The target was bacterial dihydrofolate reductase.

Target sequence: MIISLIAALAVDRVIGMENAMPWHLSADLAWFKRNTLDKPVIMGRRTFESIGKPLPGRHNIVLSSHPGVNDDVTWVSTPAQALAAAGAVAEVMVIGGGKVYETFLPQAGRLYLTHIDAEVDGDTWFPDYEPDEWQSTFSAFHDADEKNTHSYCFEVLERRG

Starting nanobody (VHH), numbered sequentially along the chain: QVQLVESGGGMVQPGGSLRLSCAASGFTSGSIKDSWVRRAPGKGPEWVSSIIGRGGITLYADSVKGRFTISRDNAKNTLYLQMNSLKPEDTALYYCAKLSIDDKDFTYDWGQGTQVTVSS

In silico complex, binder last:
């Protein structure tokens, strides 16, 4: 099983939920769906509450010390319980927030990053990862267009040996 | 399926005001964020304003703070943008956009836009 992180980063690795960010990126939603569909997803409680409902077509695992009331998600209190709940799968996707990224980054084998050319005043950052530990295996730059308010670059990073 | 139709654009002199409307049709459970985005001639899109949740938090681009007010009438399923103290640089095609989550995934729905022209 590979543990993967997927995140959208503003300048200086600032992160936040799409509904609170000053952009609209239809391409990033498509990228997120394409890379998470039919996989278990692990998120923090704040991330789940920001989305407002379970992501369809994915096993939603919510990491929180206070179990919630939504029967359509799996509530877990530890990272080990989250991985056990994911089960026997090829890839599990960590979708945020910042604390959850920090927790899983040491074990992650792959990063799916969207680098957005936006300066955002934020209080949450994607963990600082060492470039020498990661190899970029996919990179695709796109300008803003009628459906995407900012330029962005998709990147996939694989952990080196 | 959601359809969005903007209205209320037109020509106005600098310092004038306009009120844009965006009527949504179709059932929209799971609505997360409603937004105004504008596209000036020869330029890319610029996010203008958003309203989050049921009449919740409003957000504005620095270029429009203090001059524009976003609001929503949930009973009429209509989004508004009150634009005051208009400047020539506000000239653009204004779109409404809706971020939702349905039984399939996150979706963005966009209107066709309404033209705002600010000139003497």
């Amino acid at each position: 099983m590979i543990i993967s992180l997927i995140a959208a980063l503003a300048v200086d690795r600032v992160i936040g939920m799409e509904n609170a960010m000053p952009w609209h990126l239809s391409a990033d939603l498509a990228w997120f769906k394409r890379n998470t569909l039919d996989k278990p997803v692990i998120m923090g409680r704040r991330t789940f509450e920001s989305i407002g409902k379970p992501l369809p077509g994915r096993h939603n695992i919510v990491l929180s010390s206070h179990p919630g009331v939504n029967d359509d998600v799996t509530w877990v209190s530890t990272p080990a319980q989250a991985l056990a709940a994911a089960g026997a799968v090829a890839e599990v996707m960590v979708i945020g927030g910042g604390k959850v990224y920090e927790t899983f980054l040491p074990q992650a084998g792959r990063l799916y990053l969207t680098h957005i050319d936006a300066e955002v005043d934020g209080d949450t950052w994607f963990p600082d990862y060492e470039p020498d530990e990661w190899q970029s295996t996919f990179s695709a730059f796109h300008d803003a267009d009628e459906k995407n308010t900012h330029s962005y670059c998709f990147e996939v990073l694989e952990r080196r040996g | 399926q959601v359809q969005l139709v903007e209205s209320g654009g037109g020509m106005v002199q600098p310092g004038g005001s306009l009120r844009l409307s965006c009527a949504a049709s179709g059932f929209t459970s799971g609505s997360i964020k409603d937004s105004w985005v504008r596209r000036a001639p020869g330029k890319g899109p610029e996010w203008v304003s958003s309203i989050i949740g049921r009449g919740g938090i409003t957000l504005y681009a620095d270029s429009v703070k203090g001059r524009f007010t976003i609001s929503r009438d949930n009973a009429k399923n209509t989004l508004y943008l009150q634009m005051n103290s208009l400047k020539p640089e506000d000239t653009a095609l204004y779109y409404c956009a809706k971020l939702s989550i349905d039984d399939k995934d996150f979706t963005y729905d966009w209107g066709q836009g309404t033209q705002v022209t600010v000139s003497s």

All structures and binding effects described here were computed, not measured.

The first variant changed binder Asp105 to Trp and Phe106 to Leu, both in CDR3. Asp105 had formed a salt bridge with target Arg58 and touched target Lys33, while Phe106 lay against target Leu29, Phe32, Ile51 and Leu55. Swapping in this pair was predicted to leave a much weaker binder. No reliable binding pose emerged. Replacing a charge partner with a bulky indole may have been responsible, although neither mutation was tested alone.

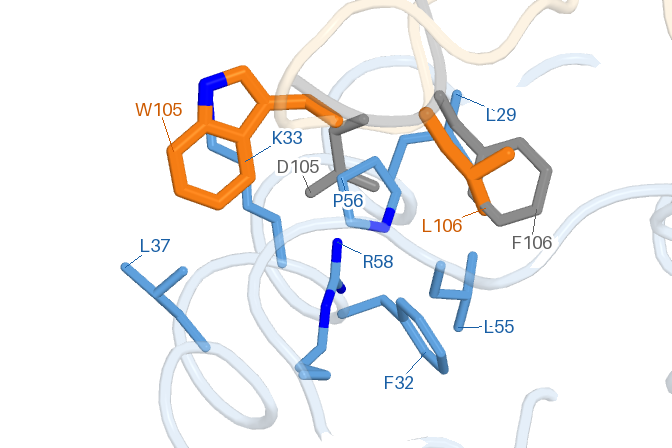
Binder Asp105 to Trp and Phe106 to Leu near target Phe32, Leu55 and Arg58, with old side chains gray, new ones orange and target residues blue. In every panel, a dashed line is a polar contact in that particular model; the text goes by what most predictions agree on, which may be fewer bonds.

Again from the starting design, binder Lys33 was changed to Ala and Ile101 to Gln. The CDR1 lysine had hydrogen-bonded to the backbone of target Glu18 and Met21, and the CDR3 isoleucine had rested on target Lys53, Leu55 and Pro56. Against the running best, this variant was predicted to bind far more weakly. It could not be placed with confidence, plausibly because it gave up both a polar anchor and a hydrophobic contact.

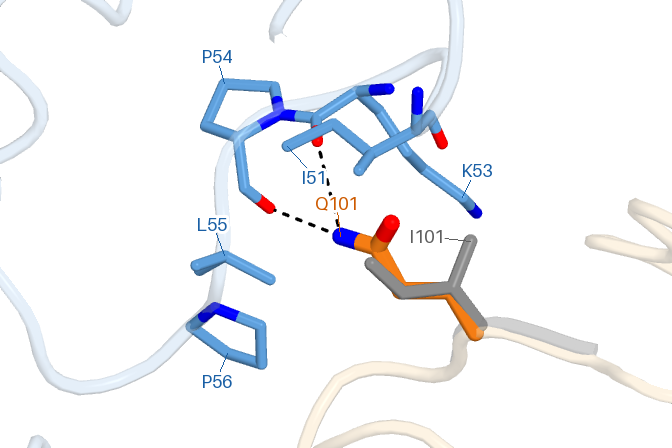
Binder Ile101 to Gln beside target Lys53, Leu55 and Pro56.

Binder Asp105 to Gly and Phe106 to Leu altered the partners of target Arg58 and of the hydrophobic patch around target Leu29. The predicted effect was that binding became neither stronger nor weaker, and the starting design was retained. Gly105 only grazed target Pro56 and Arg58, while Leu106 still met target Leu29 and Leu55. Gains elsewhere, including a backbone hydrogen bond from binder Lys104 to target Lys33, may have offset the lost salt bridge.

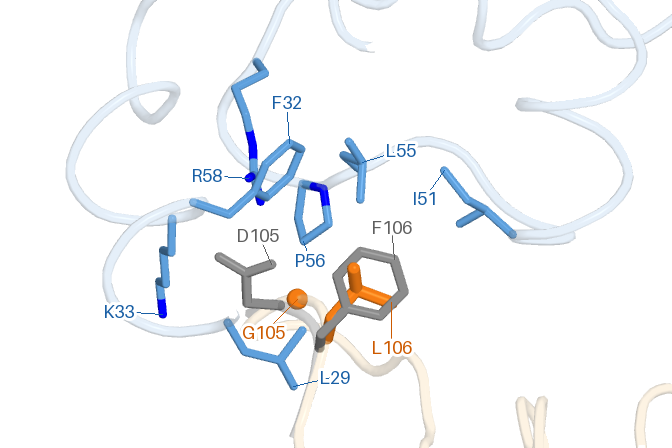
Binder Phe106 to Leu and Asp105 to Gly near target Leu29, Leu55 and Arg58.

The next variant combined binder Ile101 to Met with Asp105 to Trp. The original residues had contacted the target loop from Lys53 to Arg58. These mutations were expected to make the nanobody a much weaker binder. No dependable complex was obtained. Both variants containing Trp105 had now lost their pose whereas the Gly105 variant had not, suggesting that bulk there was harder to accommodate than loss of charge alone.

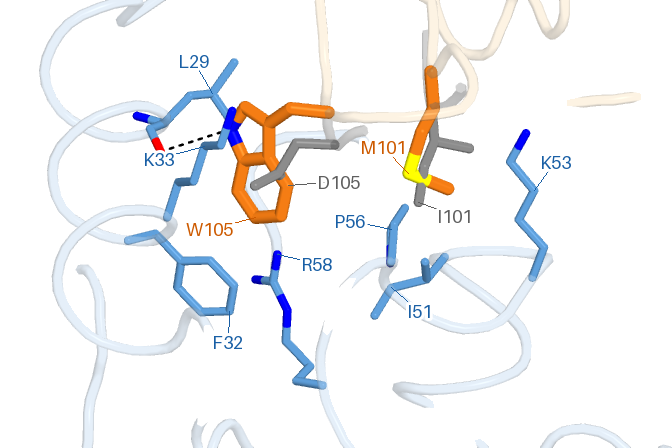
Binder Ile101 to Met and Asp105 to Trp near target Lys53, Pro56 and Arg58.

Binder Ser35 to Tyr, in CDR1, was paired with Tyr108 to Ser, in CDR3. Ser35 had hydrogen-bonded to target His24, while Tyr108 had bonded to target Glu18 and covered target His24, Leu25, Ser26 and Leu29. The variant and the running best were predicted to bind about equally, so neither mutation was kept. Both new residues hydrogen-bonded to target His24, and Tyr35 also packed against it, perhaps compensating for the ring removed at position 108.

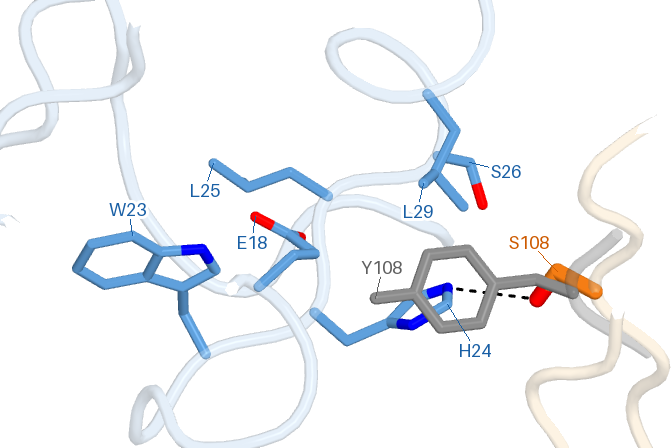
Binder Tyr108 to Ser beside target Glu18, His24, Ser26 and Leu29.

Within CDR3, binder Leu99 was changed to Ser and Ile101 to Gln. Leu99 had only brushed target Glu18, Asn19 and Leu29, whereas Ile101 had sat against target Lys53, Leu55 and Pro56. The computed effect was that binding became much weaker. As with the earlier Gln101 variant, the pose was unresolved, consistent with a need for a nonpolar residue there, although Ser99 may also have contributed.

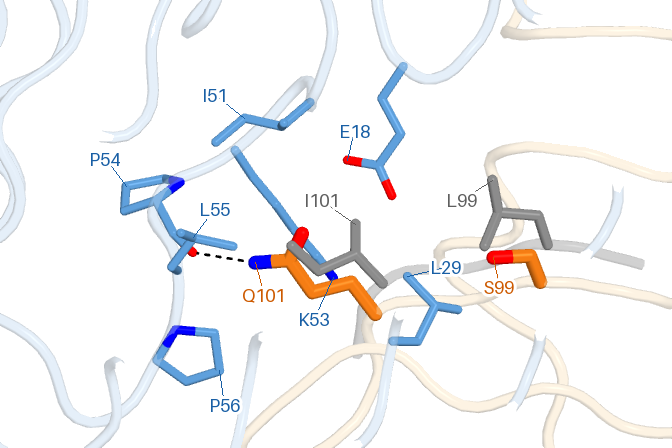
Binder Ile101 to Gln and Leu99 to Ser near target Leu29, Lys53 and Leu55.

Binder Ile52 to Asn, in CDR2, was tried with Ala97 to Asn, in CDR3. Ile52 had made marginal contact with target Asn19 and Ala20, as had Ala97 with target His24. Introducing both asparagines was predicted to give a stronger binder, which became the running best. Asn52 settled against target Asn19, and Asn97 hydrogen-bonded to target His24. Binder Pro45, Ile57 and Leu59 also gained contacts with target Glu146, Ala20 and Met21, respectively. Amides probably suited these polar surroundings, but their separate contributions were unknown.

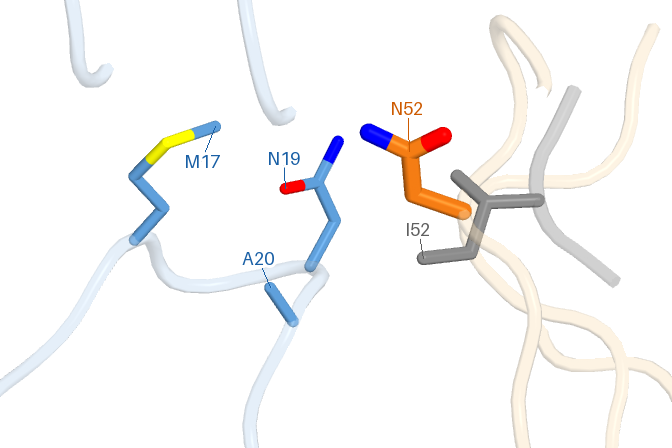
Binder Ile52 to Asn beside target Met17, Asn19 and Ala20.

On this background, binder Asp102 was changed to Tyr and Tyr108 to Arg. Asp102 had scarcely reached target Lys53 and Pro56, while Tyr108 lay on target His24, Ser26 and Leu29. Relative to the running best, modelled binding was far weaker. No trustworthy pose was found. Making CDR3 more positive may have been unfavorable near a surface bearing target Lys33, Lys53 and Arg58, as may the added bulk at position 102.

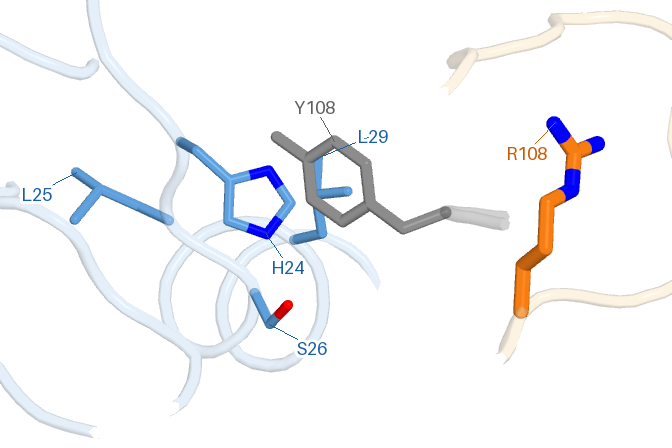
Binder Tyr108 to Arg, laid onto the earlier design's pose, near target His24, Ser26 and Leu29.

Another variant carried binder Ile32 to Pro, in CDR1, and Phe106 to Arg. Ile32 had contacted target Asn19, and Phe106 had covered target Leu29, Phe32, Ile51 and Leu55. The expected effect was weaker binding. Pro32 made only glancing contacts, Arg106 kept the patch apart from target Ile51, and binder Ile57 lost target Ala20. A charge against nonpolar residues was a likely cost, and proline may also have constrained CDR1.

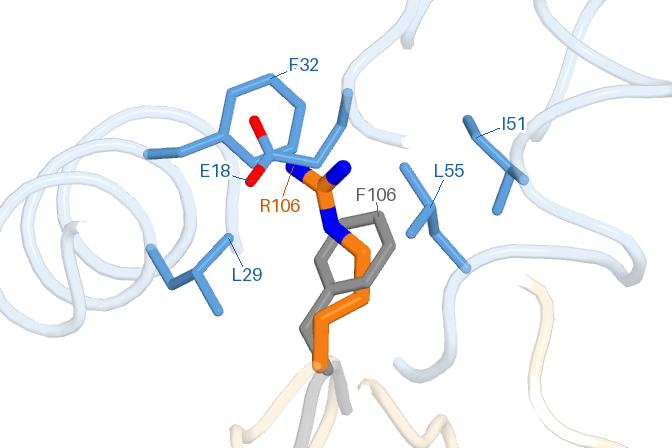
Binder Phe106 to Arg among target Leu29, Phe32, Ile51 and Leu55.

Binder Arg54 to Glu was combined with Tyr108 to Gln. Arg54, in CDR2, had no persistent target contact, while Tyr108 rested on target His24, Ser26 and Leu29. Swapping in these residues was predicted to leave a stronger binder, and both were carried forward. Gln108 hydrogen-bonded to target His24 and Ser26 while still touching Leu29, and binder Val37 and Trp47 gained contacts with target Thr149 and Trp23, respectively. The new hydrogen bonds offered a plausible explanation, although Glu54, still off the interface, could have acted through overall charge.

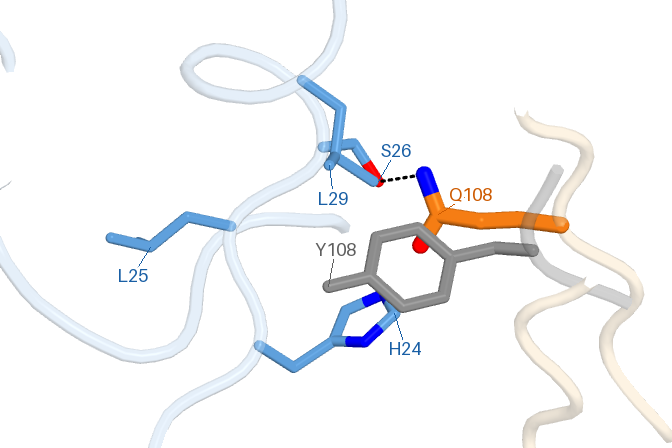
Binder Tyr108 to Gln beside target His24, Ser26 and Leu29.

Binder Lys104 was then changed to Trp and Gln108 to Thr. Lys104 had lightly touched target Lys33 and Pro56, and Gln108 had bonded to target His24 and Ser26. Compared with the running best, the variant was predicted to bind more weakly. Trp104 remained peripheral, and Thr108 touched target His24 without either hydrogen bond. Threonine may have been too short; the similarly short serine had been tolerated earlier, but in the company of Tyr35.

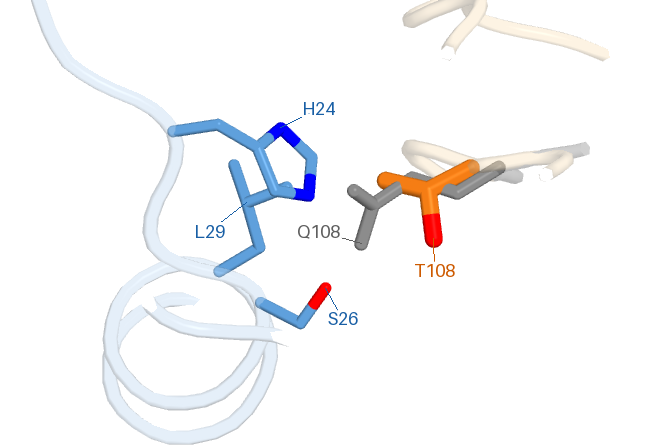
Binder Gln108 to Thr beside target His24, Ser26 and Leu29.

Binder Asp103 to Ser and Asp105 to Asn neutralized part of CDR3. In the running best, Asp103 only skimmed target Pro56, while Asp105 paired with target Arg58 and contacted target Lys33 and Pro56. The modelled effect was that binding became far weaker. The nanobody could not be positioned reliably. Because asparagine preserves the approximate shape of aspartate, the result suggested that negative charge in this loop mattered, without showing which position mattered more.

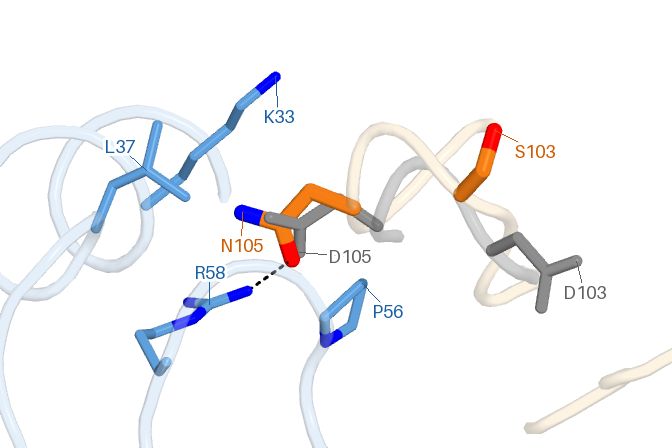
Binder Asp105 to Asn and Asp103 to Ser near target Lys33, Pro56 and Arg58.

Binder Lys33 to Thr was tested with Asp105 to Val. The lysine had hydrogen-bonded to the backbone of target Glu18, Met21 and Trp23 and formed a salt bridge with Glu18, while the aspartate had paired with target Arg58. These mutations were predicted to leave a much weaker binder. No credible pose remained, presumably because short, uncharged side chains could reproduce neither set of interactions.

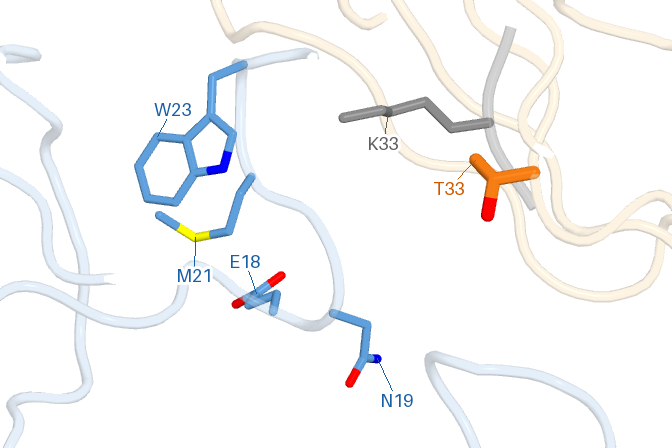
Binder Lys33 to Thr beside target Glu18, Asn19, Met21 and Trp23.

Binder Asn52 was returned to Ile, and Lys104 was changed to Gly. Asn52 had lain against target Asn19, while Lys104 made little contact with target Lys33 and Pro56. Versus the running best, the variant was computed to bind far more weakly. Its pose was uncertain, and the earlier contacts did not explain so large a loss, since the starting design had accommodated Ile52. Glycine may have made CDR3 too flexible.

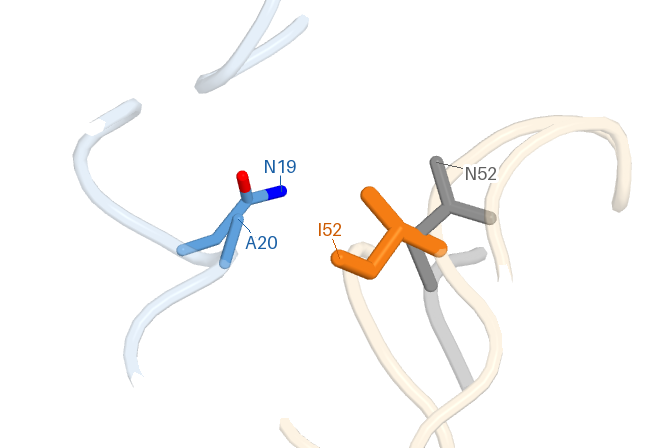
Binder Asn52 to Ile beside target Asn19 and Ala20.

Binder Asn97 was returned to Ala together with Phe106 to Leu. By this stage Asn97 touched target His24 without a hydrogen bond, and Phe106 contacted target Leu29, Phe32 and Leu55. The predicted effect was that binding became much stronger, and this variant became the running best. Both new residues kept those contacts, and Leu106 added a backbone hydrogen bond to target Lys33. Binder Ile32 reached target Ile51, and binder Ser35 gained a hydrogen bond to target His24 as Gln108 lost its own. Smaller side chains may have allowed closer seating, but neither mutation could be credited alone.

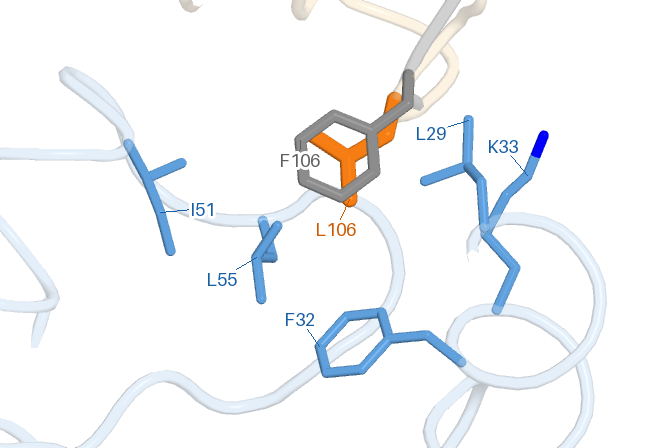
Binder Phe106 to Leu among target Leu29, Phe32, Lys33 and Leu55.

From that design, binder Ile32 was changed to Gln and Leu99 to Ser. Ile32 had packed against target Asn19 and Ile51, and Leu99 against target Glu18 and Leu29. Introducing this polar pair was expected to give a far weaker binder. Gln32 retained only target Ile51, Ser99 hydrogen-bonded to target His24, and binder Asp103 lost its salt bridge to target Lys53. New hydrogen bonds apparently did not repay the lost packing and charge pairing.

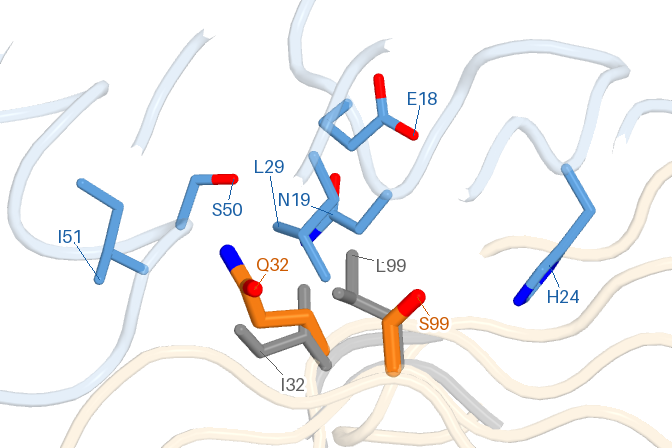
Binder Ile32 to Gln and Leu99 to Ser near target Asn19, His24, Leu29 and Ile51.

Binder Ser50 to Tyr, in CDR2, accompanied Asp103 to Ala. The serine had just reached target Met21, and the aspartate had paired with target Lys53. Against the running best, predicted binding was weaker. Tyr50 met target Ala20, but Ala103 could not form the salt bridge, and binder Lys33 lost its hydrogen bond and salt bridge to target Glu18. Either the missing charge or displacement of CDR1 by the larger ring could have been responsible.

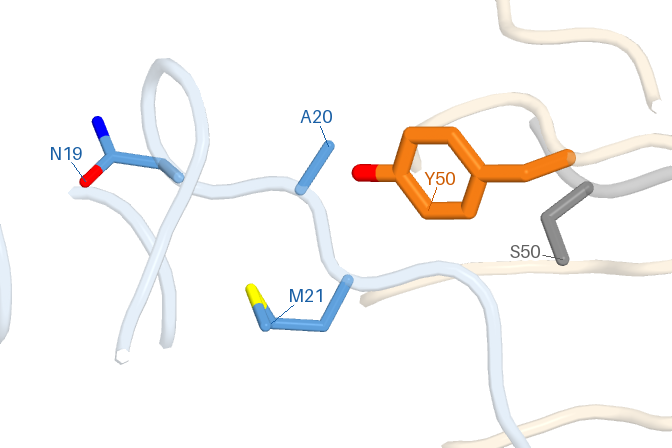
Binder Ser50 to Tyr beside target Asn19, Ala20 and Met21.

Binder Ile32 to Pro was paired with Asp105 to Gly. Ile32 had contacted target Asn19 and Ile51, and Asp105 had engaged target Lys33 and Arg58. The computed effect was that binding became much weaker. No well-defined complex resulted. Gly105 had been tolerated in an earlier background, whereas both Pro32 variants lost ground, so proline, alone or together with the lost salt bridge, was the likelier cause.

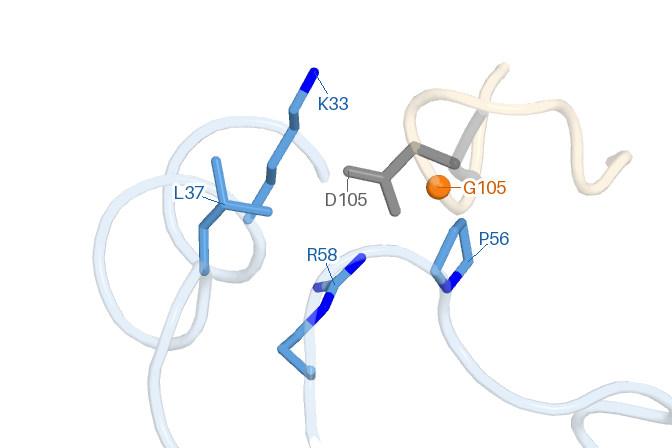
Binder Asp105 to Gly near target Lys33, Pro56 and Arg58.

The best design overall carried Ile52 to Asn, Arg54 to Glu, Phe106 to Leu and Tyr108 to Gln. It had a confidently modelled interface and was predicted to bind much more strongly than the starting nanobody.

Final sequence: QVQLVESGGGMVQPGGSLRLSCAASGFTSGSIKDSWVRRAPGKGPEWVSSINGEGGITLYADSVKGRFTISRDNAKNTLYLQMNSLKPEDTALYYCAKLSIDDKDLTQDWGQGTQVTVSS

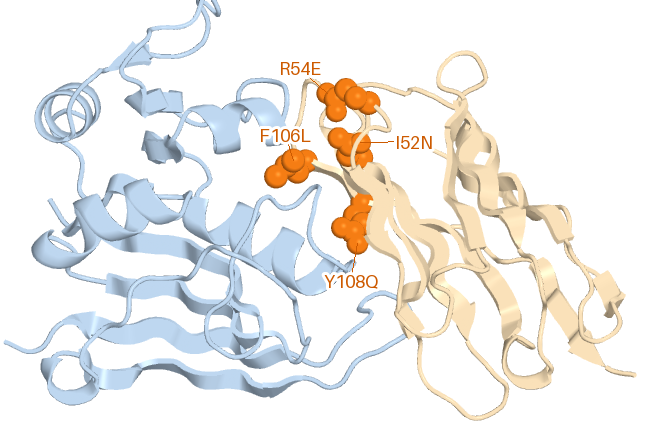
The whole final complex, with the target pale blue, the binder pale orange and side chains that differ from the start as orange spheres.

Taken together, and with the caveat that mutations were always paired, the predictions favored a CDR3 combining nonpolar and acidic residues. Binder Leu99, Ile101 and Leu106 covered the surface formed by target Leu29, Phe32, Leu55 and Pro56, while binder Asp103 and Asp105 paired with target Lys53 and Arg58. In CDR1, they favored a lysine at 33 to grip the target loop from Glu18 to Trp23, a nonpolar isoleucine at 32, and a hydrogen-bonding partner for target His24 at 35. Amides suited binder position 52, against target Asn19, and position 108, against target His24 and Ser26. The binder's framework residues Val37, Pro45, Trp47 and Trp110, which were never varied, added contacts with the target loop from Ala144 to Thr149. The predictions disfavored variants with polar residues at binder positions 99 or 101, proline at 32, a short side chain at 33, tryptophan at 105, arginine at 106 or 108, or neutral residues at both 103 and 105.